# An antibody Fv against a YlxR domain-containing protein

Target, a YlxR domain-containing protein from Campylobacterales (possibly a single domain of it): MHKKTSNPTRMCINCKKRDFQKNLLRFQCSDKNVVQYSHNNGRSFYLCPECIKADHKKLLKTLSRQCKREIKLTDLEKIVYG

Starting Fv: VH: QVQLQQPGTELVKPGASVKLSCKASGYTFTSNPMHWVKQRPGQGLEWIGHIDPYDGDTNYNEKFKRMATLTVDKSSSTAYMQLSSLTSEDSAVYYCARSPLKDILTFSYWGQGTSVTVSS VL: EIQMTQTTSSLSASLGDRVTISCRASQDISKYLNWYQQKPDGTVKLLIYYASTLRSGVPSRFSGSGSGTDYSLTISNLEQEDIATYFCQQDDSSPATFGGGTKLEIK

Predicted starting complex, target first:
Amino acid sequence: MHKKTSNPTRMCINCKKRDFQKNLLRFQCSDKNVVQYSHNNGRSFYLCPECIKADHKKLLKTLSRQCKREIKLTDLEKIVYG
Amino acid sequence: QVQLQQPGTELVKPGASVKLSCKASGYTFTSNPMHWVKQRPGQGLEWIGHIDPYDGDTNYNEKFKRMATLTVDKSSSTAYMQLSSLTSEDSAVYYCARSPLKDILTFSYWGQGTSVTVSS
Amino acid sequence: EIQMTQTTSSLSASLGDRVTISCRASQDISKYLNWYQQKPDGTVKLLIYYASTLRSGVPSRFSGSGSGTDYSLTISNLEQEDIATYFCQQDDSSPATFGGGTKLEIK
Repeated sequence: MHKKTSNPTRMCINCKKRDFQKNLLRFQCSDKNVVQYSHNNGRSFYLCPECIKADHKKLLKTLSRQCKREIKLTDLEKIVYG
Repeated sequence: QVQLQQPGTELVKPGASVKLSCKASGYTFTSNPMHWVKQRPGQGLEWIGHIDPYDGDTNYNEKFKRMATLTVDKSSSTAYMQLSSLTSEDSAVYYCARSPLKDILTFSYWGQGTSVTVSS
Repeated sequence: EIQMTQTTSSLSASLGDRVTISCRASQDISKYLNWYQQKPDGTVKLLIYYASTLRSGVPSRFSGSGSGTDYSLTISNLEQEDIATYFCQQDDSSPATFGGGTKLEIK
């Protein structure tokens, strides 16, 4: 069995609900934009599937605060659906 | 640009198995789940299951669990679906499709589909 | 599992028309509803997600609406390239399930 030996709990930065890390999407801020976490270093943050699938208005504000730049719907679409 | 490449046709004898391929390009293969969808001629679409290419974790629609096996080859960025013990009911077009995450069932990119014909 | 129903299996319309394609879920799916276009050559594209969010690059003559169990796709100013079969699909719970499709023809 090659299962993970730990299952940490993290918080979705958009809705503040906690869940196991494996159930959340993990991202980081790049100089240009929000990107998927690449394991290379840097602080990461998490979003739950519900926030990504739904209320994009609030999510865009949350991401803009997190990465200190305006994140537009087209940016989010590239991250999640592109 | 994201592309999912599938062979156009496969001919298979009843009772045999077939291994369908879906070669991904234009993105990091291990970042997104790969899904498979069946469409019988003139009919709707049925979700078969998905695989997380990062760790090989799979989830199947119960309807297909006994005949479909999903695998990946990370080195070639290729997902595979093996269909076993084929009958004429399994003649269909089979699509691969990519979603953002394994619990998000929005299929943002699709392959062109492989037409599988099961005939004696 | 959640059953998706598209009661209209085919539609005929003229170029320039406005058409509406309906989709019903067997239970509330909270706008977790996607629309796909399948061209005659078999090419499938995501048009709309979350009931009404238009995917980048999809023409603005496509729009989606609905909530709860009842959803629709509207195509205004029909063009020849809109000849296709349109499928709804719920994204609320596994397994993903699709409507039976609505084939649109230009008369």

The site included a helical patch at P49, I52 and K53, the strand residue L25, and a helix running through E77, V80 and Y81 to the terminal G82. Binder residues are marked HC (heavy chain) or LC (light chain) and numbered sequentially along each chain. Unmarked residues belong to the target.

CDR-H3 spanned the site, with HC L101 on L25, HC I104 on the helical patch, and HC P100, HC T106 and HC S108 around Y81. LC D91 formed a salt bridge with K53, while LC Y49 and LC S56 hydrogen-bonded to E77.

Every structure here, and every gain, loss or tie, was estimated by computation rather than measured. Each candidate was built from and compared with the best so far, called the working design.

## CDR-H3 and CDR-L2

The first candidate combined HC L101→R, HC T106→I and HC S108→A, and predicted binding was reduced. HC L101 had rested on L25, while the other two residues lay against Y81, with HC S108 also hydrogen-bonding to its backbone. No reliable pose emerged. Placing a charge beside a leucine and removing two hydroxyls were both plausible costs.

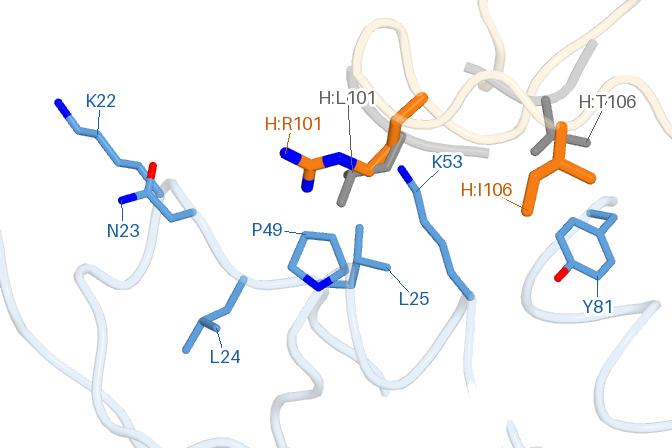
HC L101→R and HC T106→I near L25, P49, K53 and Y81, with old side chains gray, new ones orange and target residues blue. In every panel, a dashed line is a polar contact in that particular model; a bond that most other predictions lack is treated as absent in the text.

HC R98→Y, HC K102→W and HC Y109→S were together computed to be strongly unfavorable. HC R98 had hydrogen-bonded to the backbone of G82, HC Y109 had packed against that residue, and HC K102 had grazed K22. The complex could not be modelled confidently, but losing both the arginine and the ring may have left the target's C-terminus poorly supported.

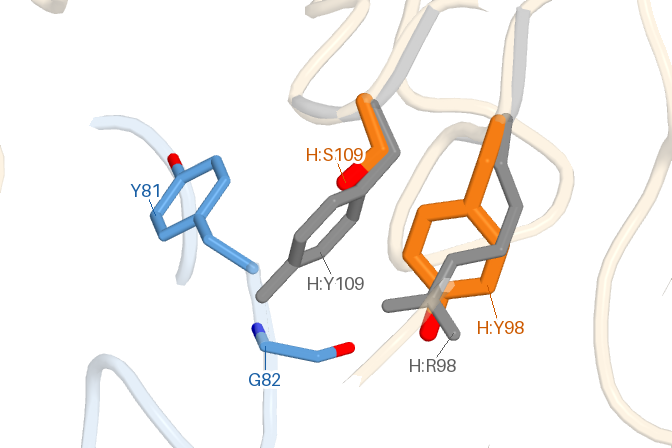
HC R98→Y and HC Y109→S beside Y81 and G82, laid onto the working design's pose.

Pairing HC D103→E with LC S56→H was disfavored by the calculation. The aspartate had only brushed K53, whereas the serine had hydrogen-bonded to E77 through both backbone and side chain. A bulkier imidazole might not reproduce that geometry, although the new pose was too uncertain to tell.

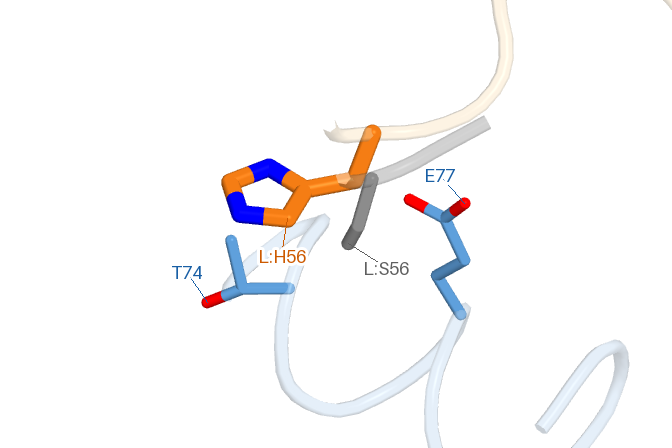
LC S56→H near T74 and E77.

With HC K102→T and LC R55→S, predicted binding was reduced. The lysine had lain at the edge of K22 and the arginine at the edge of E77 and Y81. Such faint contacts did not explain the result, and no dependable pose was found. Losing a positive charge near E77 was one possibility.

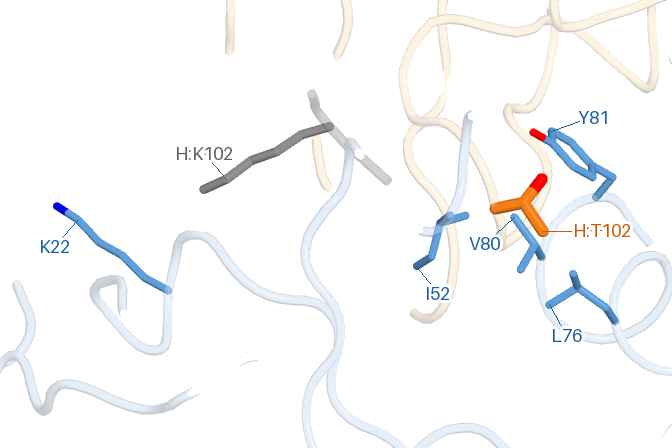
HC K102→T laid onto the working design's pose, with K22, I52, V80 and Y81.

## The surfaces around K53 and Y81

The single change LC Y32→I was computed to be favorable. Tyrosine had covered K53 and A54, while isoleucine touched only K53, so added contact was not the reason. A compact aliphatic group may have fitted the hydrocarbon stem of the lysine better than a broad ring. The change entered the working design.

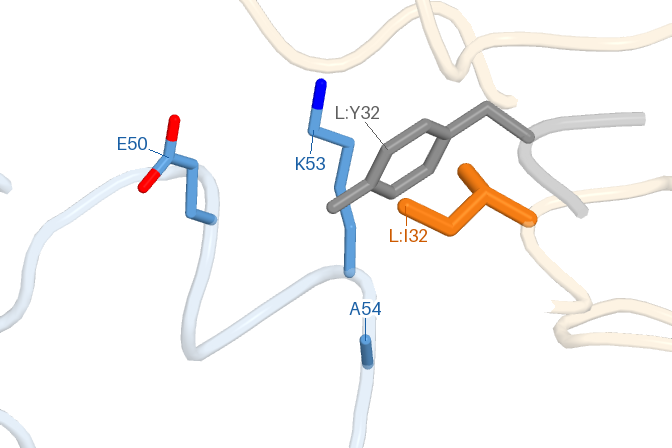
LC Y32→I beside E50, K53 and A54.

Next came HC S31→R, HC P100→F and HC S108→T, and predicted binding was improved. Proline had reached V80 and Y81, and phenylalanine extended this to I79 and G82. HC S108 had by then only packed on Y81, while threonine also hydrogen-bonded to its backbone. HC R31 grazed Q36, where serine had made no steady contact. Elsewhere, HC L101 gained V80 and LC Y49 lost H56.

Fuller coverage of the hydrophobic helix end was a likely benefit, though no change could be credited alone. All three were carried forward.

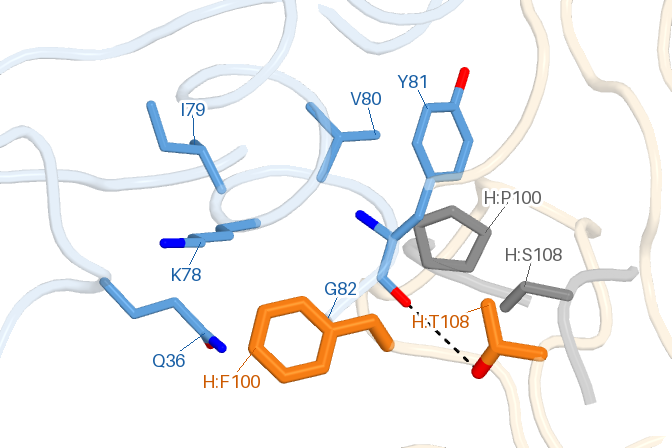
HC P100→F and HC S108→T among Q36, I79, V80, Y81 and G82.

## The rim at E77, Q36 and H39

LC R55→H with LC S56→N was disfavored by the calculation. The serine's hydrogen bonds to E77 and the arginine's light touch on it disappeared, and neither replacement held the target steadily. HC Y54 gained H39, but HC L101 left L25 and HC T108 stopped packing on Y81. Releasing the acidic rim may have shifted the wider interface.

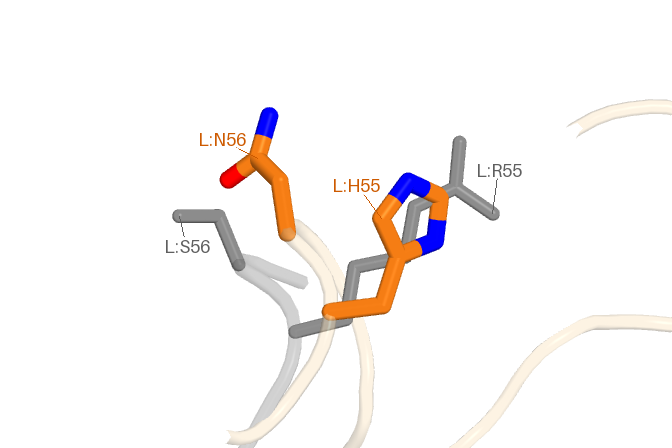
LC S56→N and LC R55→H, with the old binder laid onto the new pose and no target residue near enough to draw.

After HC Y54→H alone, predicted binding was essentially unchanged. Tyrosine had only skimmed H39, and histidine made no lasting contact, so there was apparently little to lose in this pose. The working design kept tyrosine.

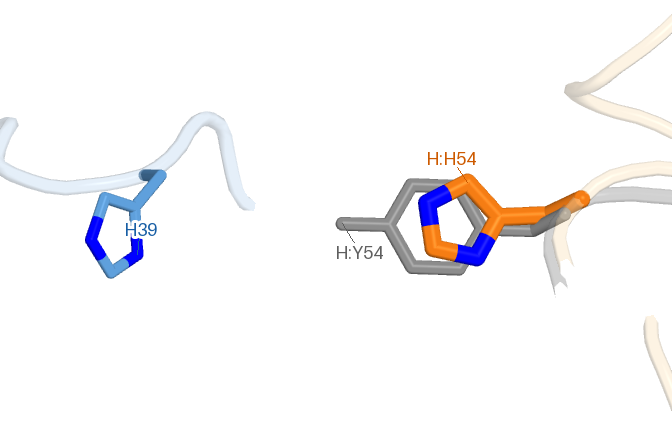
HC Y54→H near H39.

The calculation favored HC N32→Y together with HC F100→L. HC residue 32 grazed Q36 both before and after. Leucine kept the ring's contacts from I79 to G82, and its backbone added a hydrogen bond to Q36. HC Y54 settled on H39 and HC L101 gained I52 while leaving L25. Packing was also lost between HC T108 and Y81, and between LC Y50 and A54.

The smaller hydrophobe may have let the loop sit closer to the Q36 strand, although its effect was not isolated. Both changes joined the working design.

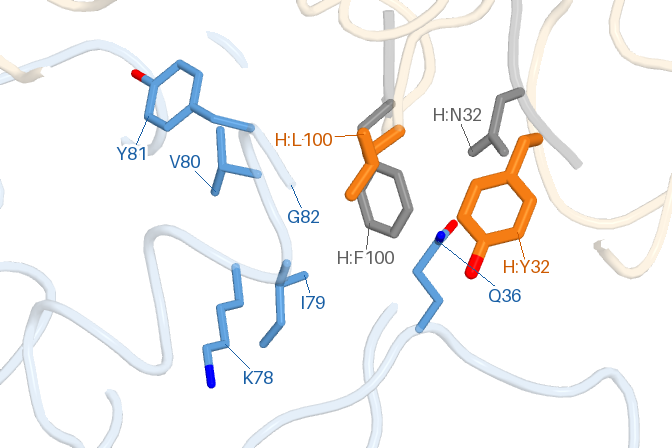
HC F100→L and HC N32→Y near Q36 and the stretch from K78 to G82.

The combination of HC R31→T, HC L100→I and LC Y50→F was computed to be unfavorable. HC R31 had come to pack on S38, a contact threonine did not keep. Isoleucine lost I79 and the backbone bond to Q36, perhaps because branching next to the main chain altered the loop's fit. HC Y54 also left H39.

There were gains too. LC F50 packed on A54, D55 and H56, where tyrosine had only brushed the target, HC L101 regained L25, and HC T108 packed on Y81 and G82. These apparently did not offset the losses.

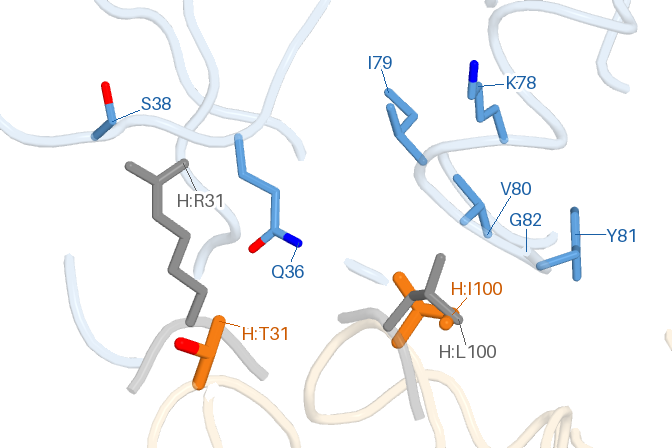
HC L100→I and HC R31→T with Q36, S38, I79, V80, Y81 and G82.

## The helical patch and its flanks

Predicted binding was greatly reduced by HC Y54→E with HC I104→M. The tyrosine had packed on H39, and the isoleucine had fitted among L25, P49, I52 and K53. No convincing pose resulted. Methionine is hydrophobic but longer and more flexible, and may have filled this hollow poorly, while glutamate replaced a ring with a charge.

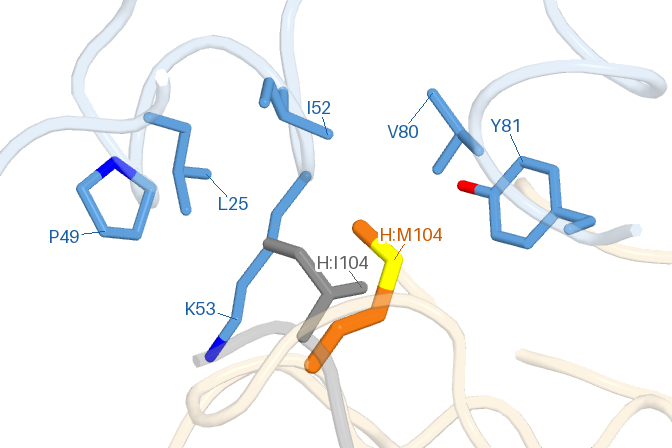
HC I104→M among L25, P49, I52 and K53.

HC R31→N, HC Y54→T and LC D91→E were strongly disfavored by the calculation. The shorter heavy-chain residues gave up S38 and H39. Glutamate retained the packing and backbone hydrogen bond to K53 but lost the salt bridge, suggesting that side-chain length mattered as well as charge. Added packing of HC L101 on L25, HC T108 on Y81 and LC I32 on A54 did not compensate.

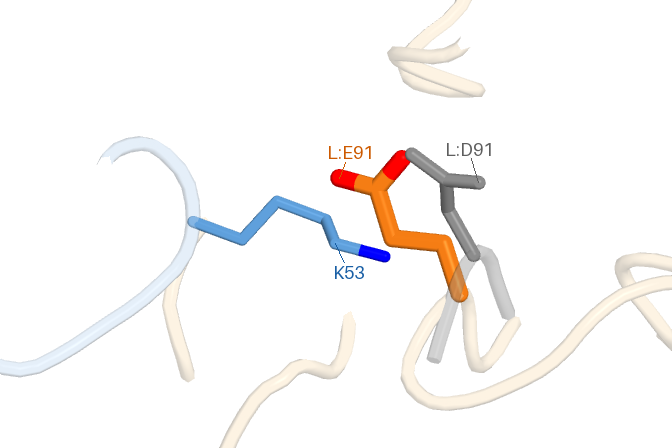
LC D91→E beside K53.

On its own, LC I32→F was computed to be highly unfavorable. Isoleucine had packed on K53, and the phenylalanine candidate could not be placed confidently. Both aromatic residues tried here thus fared worse than isoleucine, consistent with a preference for a compact side chain. The contacts did not explain why this penalty was so large.

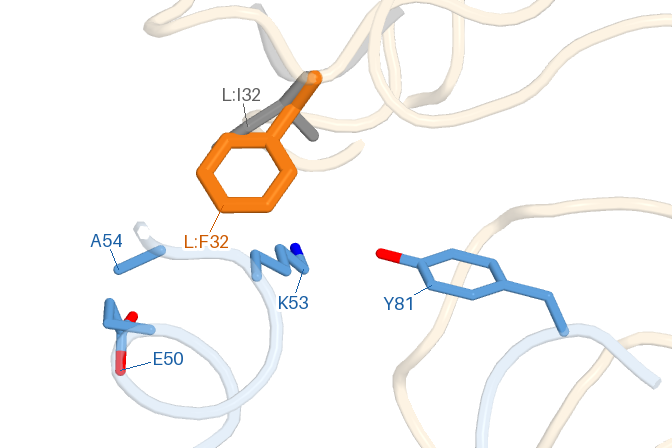
LC I32→F laid onto the working design's pose, near E50, K53 and A54.

For HC T108→L, LC I32→L and LC Y50→E, predicted binding was sharply reduced. The threonine had hydrogen-bonded to the Y81 backbone, the isoleucine had rested on K53, and the tyrosine had skirted K53, A54 and Y81. The new contacts were uncertain. The candidate removed a hydroxyl at Y81, reshaped the K53 contact and placed an acid near D55 and E77, any of which could have been costly.

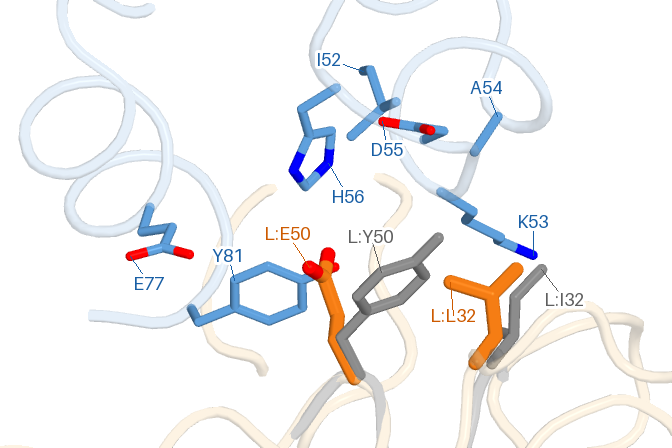
LC Y50→E and LC I32→L laid onto the working design's pose, with K53, A54, D55, E77 and Y81.

## Heavy-chain contacts from H39 to K22

The calculation disfavored HC Y32→D paired with HC Y54→Q. Aspartate grazed Q36 as tyrosine had, but glutamine lost H39. Farther away, HC L100 let go of I79 and G82, and LC D91 stopped packing on K53, while HC L101 regained L25 and LC Y50 regained A54. The rim tyrosines may have helped position the central contacts.

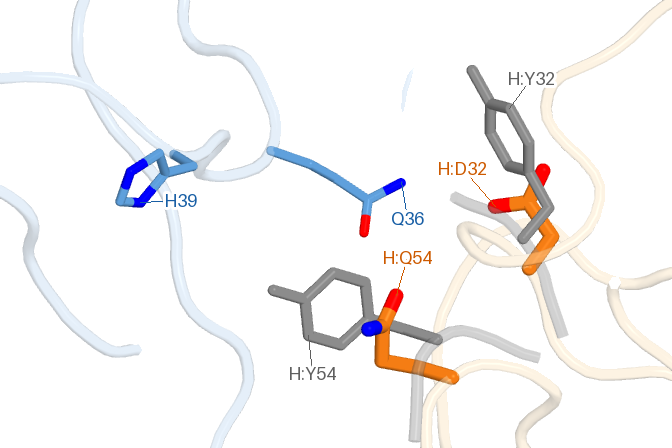
HC Y32→D and HC Y54→Q near Q36 and H39.

HC L101→M, LC Y49→L and LC D91→L were together computed to be very unfavorable. HC L101 had nestled among F27, Q36, I52 and V80, and the framework residue LC Y49 had lain across E77 and Y81. No trustworthy pose was obtained. Leucine could not replace the salt bridge from LC D91 to K53, and the other changes altered established packing surfaces.

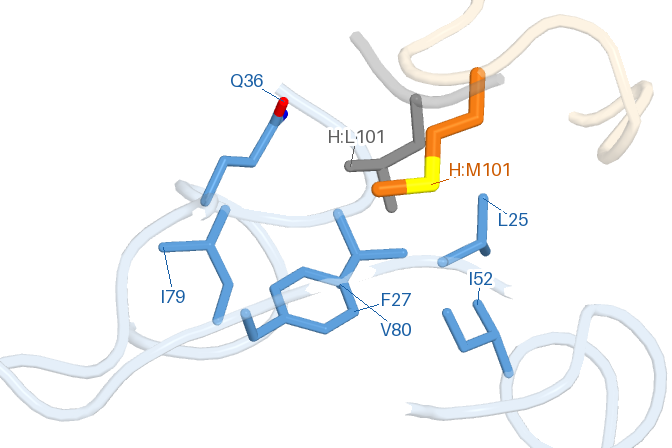
HC L101→M among L25, F27, Q36, I52, I79 and V80.

With HC D55→L, HC K102→V and HC T108→F, predicted binding was greatly reduced. HC D55 had made no steady contact, but HC K102 and HC T108 had hydrogen-bonded to the backbones of K22 and Y81, respectively. The pose was unresolved. Replacing these polar residues with hydrophobes may have left the target's backbone groups without partners.

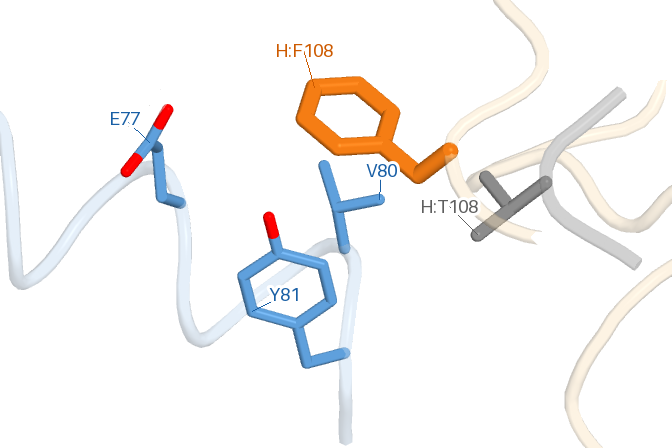
HC T108→F near E77, V80 and Y81.

## The interface as a whole

The best design carried HC S31→R, HC N32→Y, HC P100→L, HC S108→T and LC Y32→I. Its predicted binding was greatly improved over the start, and its interface was modelled with moderate confidence.

Final Fv: VH: QVQLQQPGTELVKPGASVKLSCKASGYTFTRYPMHWVKQRPGQGLEWIGHIDPYDGDTNYNEKFKRMATLTVDKSSSTAYMQLSSLTSEDSAVYYCARSLLKDILTFTYWGQGTSVTVSS VL: EIQMTQTTSSLSASLGDRVTISCRASQDISKILNWYQQKPDGTVKLLIYYASTLRSGVPSRFSGSGSGTDYSLTISNLEQEDIATYFCQQDDSSPATFGGGTKLEIK

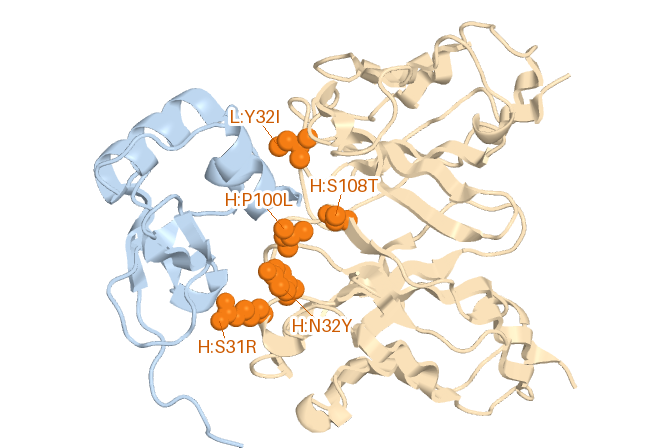
The final complex, with the target pale blue, the binder pale orange and side chains that differ from the start shown as orange spheres.

The predictions favored a core of branched aliphatic side chains: HC L100 across I79 to G82 with its backbone bonded to Q36, HC L101 among F27, I52 and V80, and HC I104 among L25, P49 and K53. At K53, they also favored the short acid LC D91 and the compact LC I32.

Around this core, the favored design placed HC T106 and LC Y49 against Y81, a small hydroxyl residue at HC 108 for the Y81 backbone, and HC K102 at the K22 backbone. HC R31 and HC Y54 reached S38 and H39 on the rim.

The clearest thing to avoid was an aromatic ring at LC 32, the only position where single changes moved the prediction. With less certainty, because the changes came in groups, the calculations argued against methionine at HC 101 or HC 104, side chains lacking a hydroxyl at HC 108, a longer or uncharged residue at LC 91, and stripping the rim of its contacts with S38, H39 and E77.